Interviewer: This site on bacterial thioredoxin mixes exposed nonpolar side chains with open stretches of backbone and a few charges. How does a binder cover the greasy parts while satisfying the polar groups it takes away from water? Our starting point is a nanobody.

The target sequence is: MMLKHVSVEDFEDEVLKSDVKVLVDFYADWCGPCKMMAPVLEEIAENNNGFKIVKLNVDENMSIAEKYNIMSIPALFVFDKGEVVNKSIGLISKNEVLDLLK

The starting nanobody is: QVQLQESGGGLVQAGGSLRLSCTTSGRLASNYAMSWFRQAPGEEREFVGAITISDDTLYYADSVKGRFTISRDNAKNTFYLQMNSLKTEDTAVYYCAAENVNYSLIGKGTAYWGQGTQVTVSS

Co-folded model of the target and the binder:
Amino acid sequence: MMLKHVSVEDFEDEVLKSDVKVLVDFYADWCGPCKMMAPVLEEIAENNNGFKIVKLNVDENMSIAEKYNIMSIPALFVFDKGEVVNKSIGLISKNEVLDLLK
Amino acid sequence: QVQLQESGGGLVQAGGSLRLSCTTSGRLASNYAMSWFRQAPGEEREFVGAITISDDTLYYADSVKGRFTISRDNAKNTFYLQMNSLKTEDTAVYYCAAENVNYSLIGKGTAYWGQGTQVTVSS
Repeated sequence: MMLKHVSVEDFEDEVLKSDVKVLVDFYADWCGPCKMMAPVLEEIAENNNGFKIVKLNVDENMSIAEKYNIMSIPALFVFDKGEVVNKSIGLISKNEVLDLLK
Repeated sequence: QVQLQESGGGLVQAGGSLRLSCTTSGRLASNYAMSWFRQAPGEEREFVGAITISDDTLYYADSVKGRFTISRDNAKNTFYLQMNSLKTEDTAVYYCAAENVNYSLIGKGTAYWGQGTQVTVSS
């Protein structure tokens, strides 16, 4: 399952107004650790439900990255009912990602 | 500060094998990974695979899983990309990179890149 990319234009609808928890993967195209994170997130999305996982390119969406003070990537932010309820900075394992969503 | 040098590129027939090497000027700190990227003409740079320094965890892009293997020789400060069952679509310049696993957007020295080595797969 390919993960949906979100941008400034649809962040509110896809993330903030979502009926379920949303994990947002803040990344950049040339960031190797971000590329390492991507297949882990794809596997989780394929084998689980009850939440959404989306990607946001920080170079293309700087205003959102600034709003959430993204200083390092990959960054994984979990949104629930429009609020950040958990977050992680840097490359983490599948189990650590699942823990963020609990 | 780390310097990287790739070697082992060349011309090979489809179905063949090549082994690329990436030699570092010093040992990488445990918060780094050694990554392989490739870039074909007119395309964006594509992640191929990586190995984390702390625990040797391996990552591969779907396009190369089962065909490419990453390993390292700590005594030689060298990382390898073994490429088997090569396809014409594997033709690219291959780059190694040492990257901090916590890539800082406001810091410096988060990634070090080699100059690249050409791999050409003929049909």

Designer: We can compare each variant with the current lead, the best design so far. Every structure and binding outcome here is computed, not measured. Residues are numbered sequentially along each chain, without an antibody numbering scheme.

Interviewer: The first trial puts alanine in place of Tyr103, in the binder's CDR3 loop. The tyrosine rests against target Trp30, Cys31 and Ile73, and shares a backbone hydrogen bond with Ile73. Is this predicted to strengthen or weaken binding?

Designer: It is predicted to strengthen it greatly, and the variant becomes the current lead. Ala103 loses the Cys31 contact but keeps the rest. Binder Glu99 now lies against target Gly32, and binder Asn102 hydrogen-bonds to the backbone of target Gly90. Removing the ring probably lets the loop settle more comfortably.

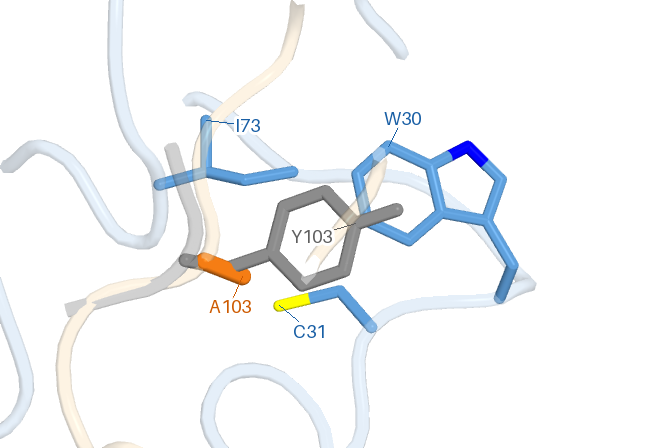
Alanine (orange) in place of binder Tyr103 (gray), with target Trp30, Cys31 and Ile73 in blue. Each close-up shows one of several predicted models, with close polar atoms joined by dashes; the description keeps to bonds found in a majority of the models.

Interviewer: Next come arginine in place of Asn102 and arginine in place of Lys108, both in CDR3. The asparagine has that bond to Gly90, and the lysine leans on target Trp30. Is this predicted to improve on the current lead?

Designer: No, it is a large predicted step backward. Arg102 only grazes target Ile89 and Gly90, and Arg108 finds no steady partner. The nanobody shifts, gaining some CDR3 contacts, while binder Phe47 leaves target Met36 and binder Tyr59 leaves target Val40 and Leu91. That lost packing may be the cost, but neither substitution can be blamed alone.

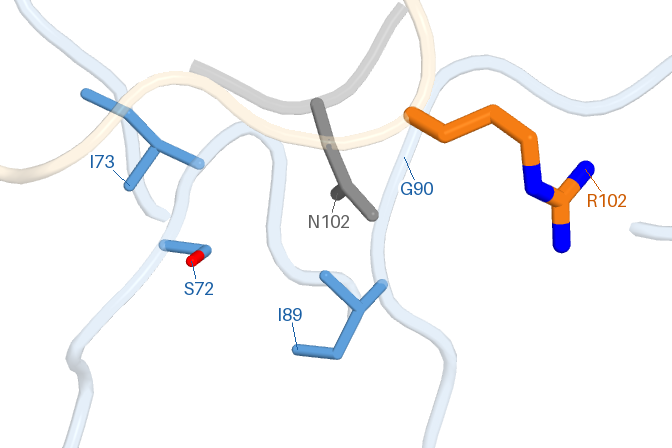
Arginine in place of binder Asn102, with target Ser72, Ile73, Ile89 and Gly90.

Interviewer: In CDR2, binder Thr52 just brushes target Leu91. What is the predicted binding outcome of arginine in place of Thr52?

Designer: A large predicted improvement, and it is carried forward. Arg52 hydrogen-bonds to the backbone of Leu91 and forms a salt bridge with target Glu96, while binder Tyr59 gains contact with target Ile92. The long, positively charged side chain seems to reach polar partners that threonine cannot.

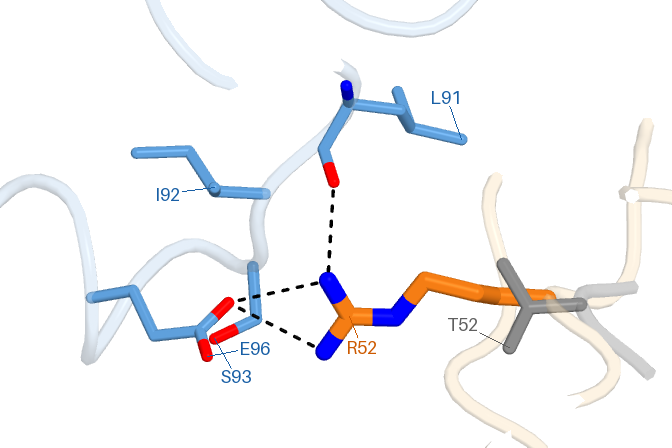
Arginine in place of binder Thr52, with target Leu91, Ile92, Ser93 and Glu96.

Interviewer: Binder Leu105, in CDR3, nestles among target Trp30, Val58, Ile70, Met71 and Ile73, with a backbone hydrogen bond to Met71. With phenylalanine in place of Leu105, is the binder expected to retain less affinity than the current lead?

Designer: Yes, much less by prediction, so leucine stays. Phenylalanine touches the same residues and keeps the bond, so the contacts don't explain the drop. Perhaps a rigid, flat ring fits this hydrophobic hollow less well than a smaller, branched chain.

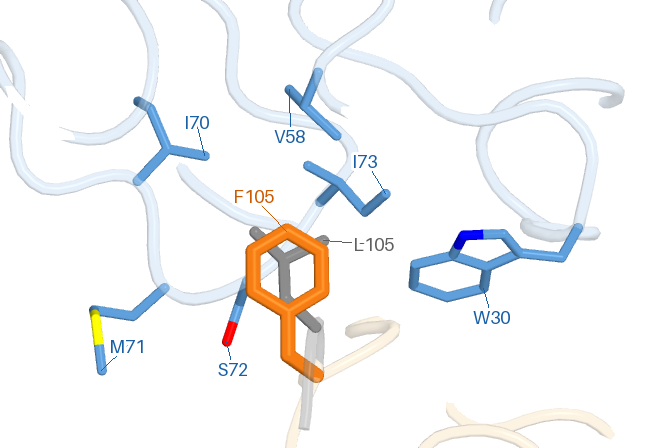
Phenylalanine in place of binder Leu105, with target Trp30, Val58, Ile70, Met71, Ser72 and Ile73.

Interviewer: Now take arginine in place of Lys108 alone, where the binder's lysine meets target Trp30. Is that predicted to strengthen or weaken binding?

Designer: Neither. Predicted binding stays about the same, and lysine remains. Arginine keeps the Trp30 contact and adds a salt bridge with target Asp59. A charge pair may only repay the cost of shedding water and immobilizing a flexible side chain.

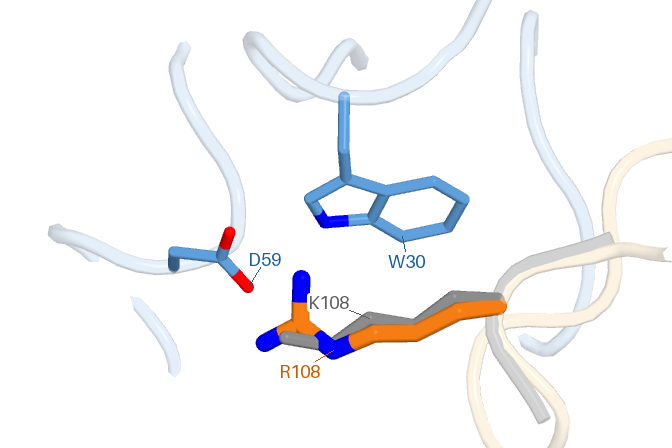
Arginine in place of binder Lys108, with target Trp30 and Asp59.

Interviewer: Consider leucine in place of Arg52 together with serine in place of Asn102. The binder's arginine engages target Leu91 and Glu96, and its asparagine bonds to target Gly90. Is the pair a predicted improvement?

Designer: No, a large predicted setback, and neither is kept. Leu52 touches Leu91 but loses the hydrogen bond and salt bridge, while Ser102 bonds to Gly90 through its backbone. The pose moves, adding CDR3 contacts but pulling binder Tyr59 off target Val40 and Ile92. Losing arginine is a plausible cause, given its earlier benefit, though serine may contribute.

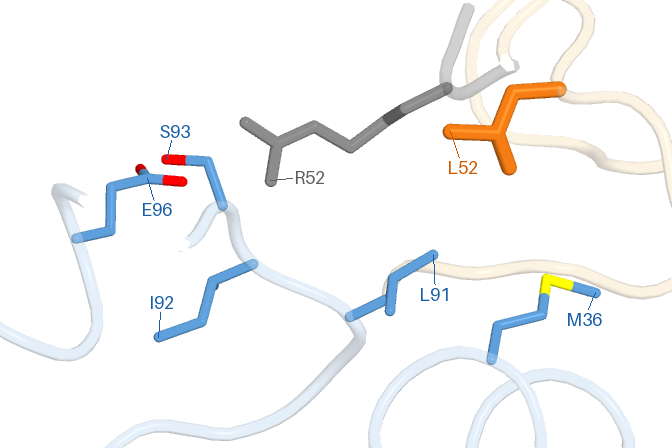
Leucine in place of binder Arg52, with target Met36, Leu91, Ile92, Ser93 and Glu96.

Interviewer: What is the predicted outcome of isoleucine in place of Asn102, the binder's hydrogen-bonding partner for target Gly90?

Designer: No meaningful shift in predicted binding, so the current lead stands. Ile102 loses the bond and only skims target Ser72, Ile73, Ile89 and Gly90. That suggests the asparagine's bond is worth little overall.

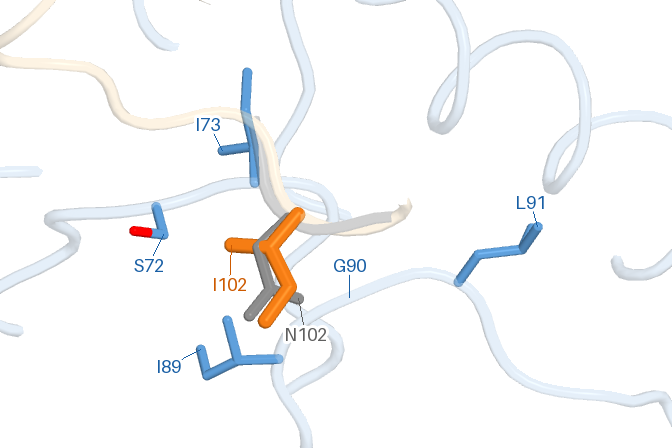
Isoleucine in place of binder Asn102, with target Ser72, Ile73, Ile89, Gly90 and Leu91.

Interviewer: Binder Val101, in CDR3, presses against target Leu91, and their backbones share a hydrogen bond. Does alanine in place of Val101 leave less predicted affinity?

Designer: Yes, predicted affinity falls, and valine stays. Ala101 keeps the bond but no longer packs against Leu91. Binder Arg52 picks up contact with that leucine, apparently without making up for valine's two methyl groups.

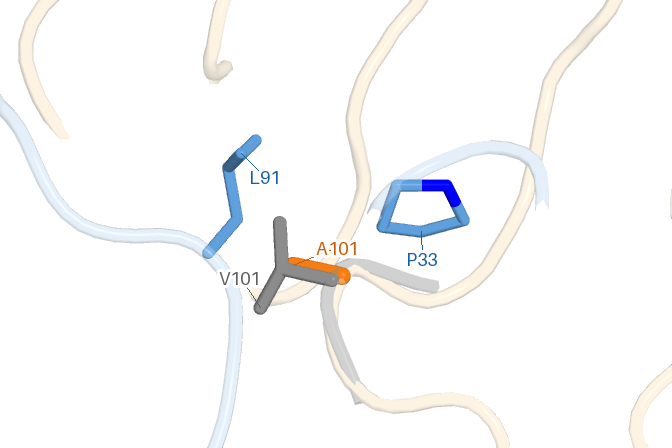
Alanine in place of binder Val101, with target Pro33 and Leu91.

Interviewer: Another CDR3 trial combines isoleucine in place of Glu99 with arginine in place of Asn102. In the current lead, the glutamate lies against target Met36 and the asparagine bonds to target Gly90. Is binding predicted to strengthen or weaken?

Designer: It is predicted to strengthen, and both substitutions join the current lead. Ile99 keeps the Met36 contact, while Arg102 lies along target Ile89 and hydrogen-bonds to its backbone. Binder Ala103 trades packing against target Ile73 for target Pro33. A nonpolar neighbor may suit methionine better than a carboxylate does, and arginine's new contacts may help, but their contributions can't be separated.

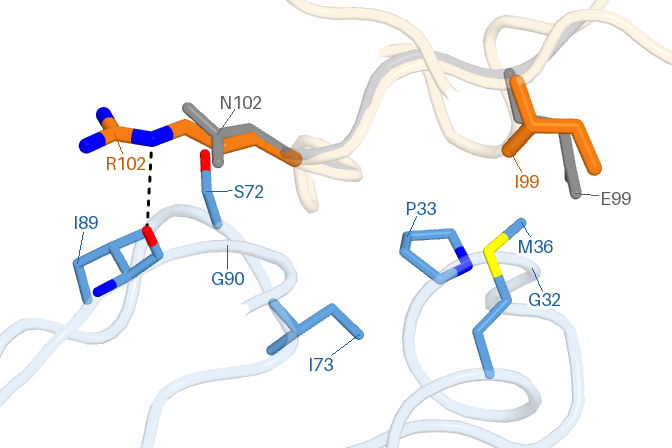
Isoleucine in place of binder Glu99 and arginine in place of Asn102, with target Gly32, Pro33, Met36, Ile89 and Gly90 among the residues drawn.

Interviewer: Binder Lys108 still rests on target Trp30. Is proline in place of Lys108 predicted to be an improvement?

Designer: No, the predictions are roughly equal, and it isn't adopted. Proline makes no lasting target contact, which suggests that the lysine's touch on Trp30 is dispensable.

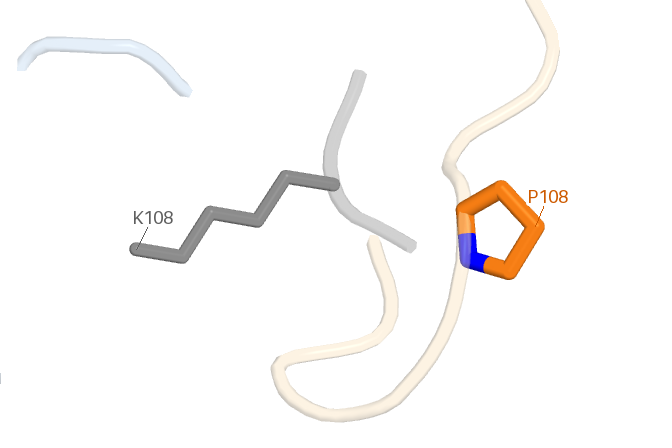
Proline in place of binder Lys108, with the old binder overlaid on the new pose and no target residue near enough to draw.

Interviewer: And what is the predicted outcome of arginine in place of Lys108 in this lead, starting from the same contact with target Trp30?

Designer: No meaningful predicted shift, so lysine stays. This time arginine has no steady contact, even with target Asp59. Its earlier salt bridge therefore looks incidental.

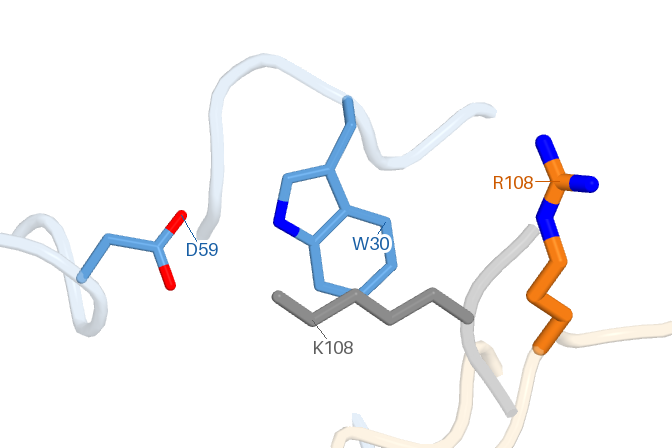
Arginine in place of binder Lys108, with target Trp30 and Asp59.

Interviewer: Next are phenylalanine in place of Ala33, in CDR1, and glutamine in place of Ala103. Binder Ala33 touches target Met36. Binder Ala103 sits against target Trp30, Cys31 and Pro33, with its backbone bonded to target Ile73. Is this variant expected to retain less affinity?

Designer: Yes, far less by prediction, and both alanines stay. The nanobody can't be placed on the target with confidence, so its new contacts are unknown. Crowding is plausible when two small side chains grow, but either or both could be responsible.

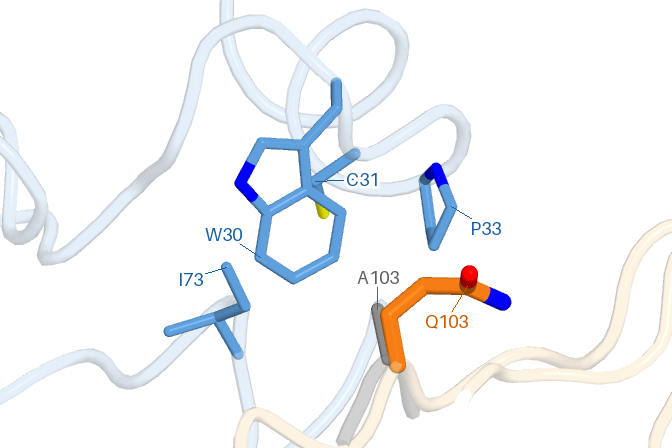
Glutamine in place of binder Ala103, with target Trp30, Cys31, Pro33 and Ile73.

Interviewer: Binder Ile106, in CDR3, has no stable target contact in the current lead. Is proline in place of Ile106 predicted to strengthen or weaken binding?

Designer: Neither. Predicted binding holds about level, and isoleucine remains. Proline finds no steady partner either, and binder Ala103 loses touch with target Pro33. The loop seems to tolerate a more constrained backbone here.

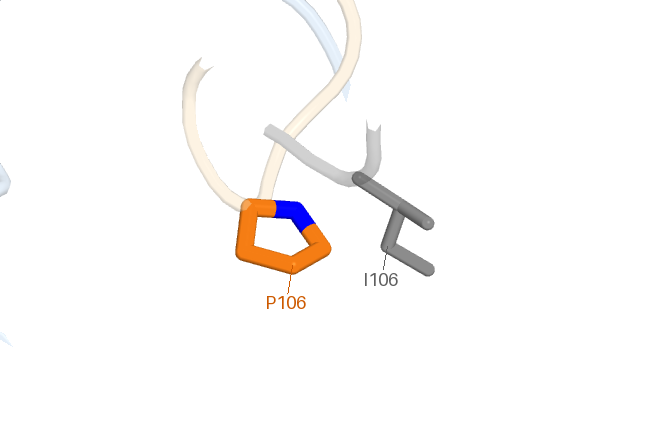
Proline in place of binder Ile106, with no target residue close enough to draw.

Interviewer: Take tyrosine in place of Ser104 with histidine in place of Leu105. The binder's serine lightly touches target Trp30, Met71 and Ser72, and its leucine fills the hydrophobic hollow. Is this predicted to improve on the current lead?

Designer: No, it is a large predicted step backward, and both are dropped. Tyr104 makes the same faint contacts as serine. His105 merely brushes Trp30 and Met71 and loses the backbone bond. Binder Arg102 also leaves target Ile89, and binder Ala103 leaves Trp30, though binder Ile99 gains target Pro33. A polar ring probably suits the hollow poorly, but tyrosine's part isn't isolated.

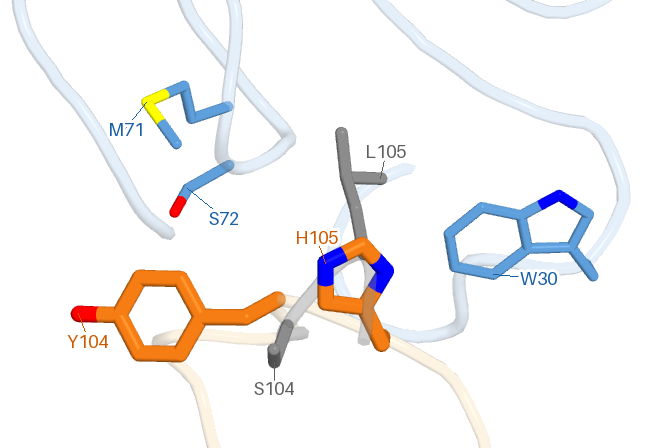
Tyrosine in place of binder Ser104 and histidine in place of Leu105, with the old binder overlaid on the new pose beside target Trp30, Met71 and Ser72.

Interviewer: What is the predicted outcome of threonine in place of Val101, where the binder holds target Leu91 through both packing and a backbone bond?

Designer: No meaningful change in predicted binding, and valine is kept. Threonine preserves both interactions. It branches like valine, whereas alanine doesn't, so shape may matter more here than being wholly nonpolar.

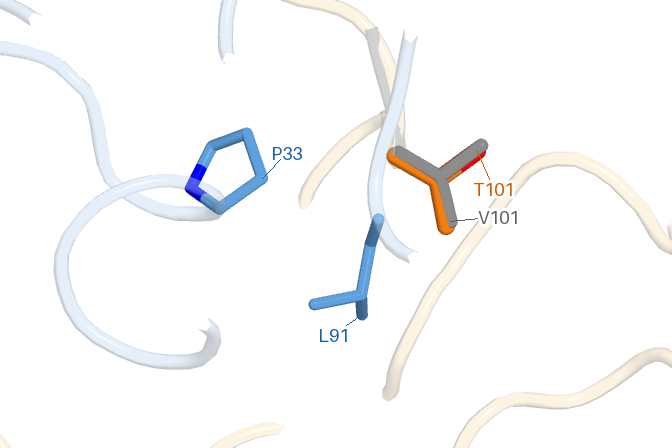
Threonine in place of binder Val101, with target Pro33 and Leu91.

Interviewer: Binder Thr110, in CDR3, makes no persistent target contact. With aspartate in place of Thr110, is the binder expected to retain less affinity?

Designer: No, it is expected to retain about the same, and the current lead is unchanged. Aspartate also lacks a steady partner, so the added charge probably lies outside the interface.

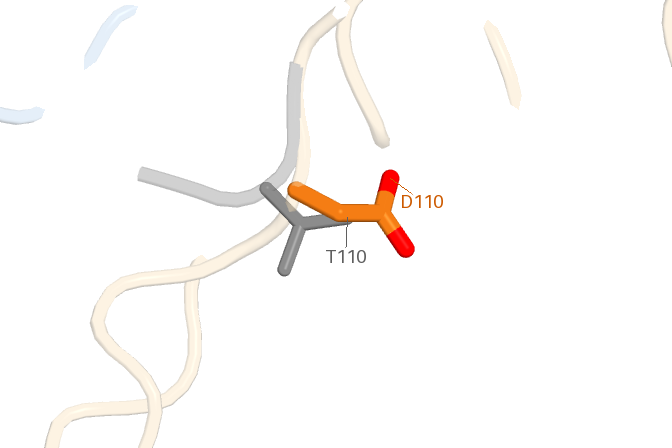
Aspartate in place of binder Thr110, with no target residue near enough to draw.

Interviewer: Which design comes out best overall?

Designer: The one with arginine in place of Thr52, isoleucine in place of Glu99, arginine in place of Asn102 and alanine in place of Tyr103. It is predicted to bind far better than the start, and its interface is modelled with confidence.

Its sequence is: QVQLQESGGGLVQAGGSLRLSCTTSGRLASNYAMSWFRQAPGEEREFVGAIRISDDTLYYADSVKGRFTISRDNAKNTFYLQMNSLKTEDTAVYYCAAINVRASLIGKGTAYWGQGTQVTVSS

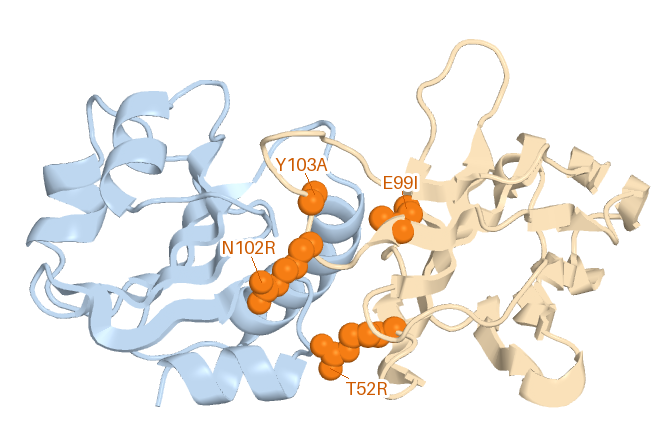
The whole final complex, with the target in pale blue, the binder in pale orange and the side chains that differ from the start as orange spheres.

Interviewer: So what does this target want from a binder?

Designer: The predictions favor a CDR3 that pairs backbone with backbone, joining binder positions 101, 103 and 105 to target Leu91, Ile73 and Met71, respectively. They favor a branched valine or threonine at 101, a small alanine at 103, and leucine at 105 for the hydrophobic hollow. In CDR2, they favor arginine at 52, reaching target Glu96 and the Leu91 backbone.

Around that core, binder Ala33, Phe47, Ala50 and Ile99 surround target Met36, and binder Tyr59 covers target Val40, Leu91 and Ile92. Binder Ile99 and Arg102 are supported only as a pair, while the single substitutions at 106, 108 and 110 make little predicted difference.

The predictions argue against rings at binder position 105, trimming 101 to alanine, giving up Arg52, restoring tyrosine at 103, or enlarging 33 and 103 together.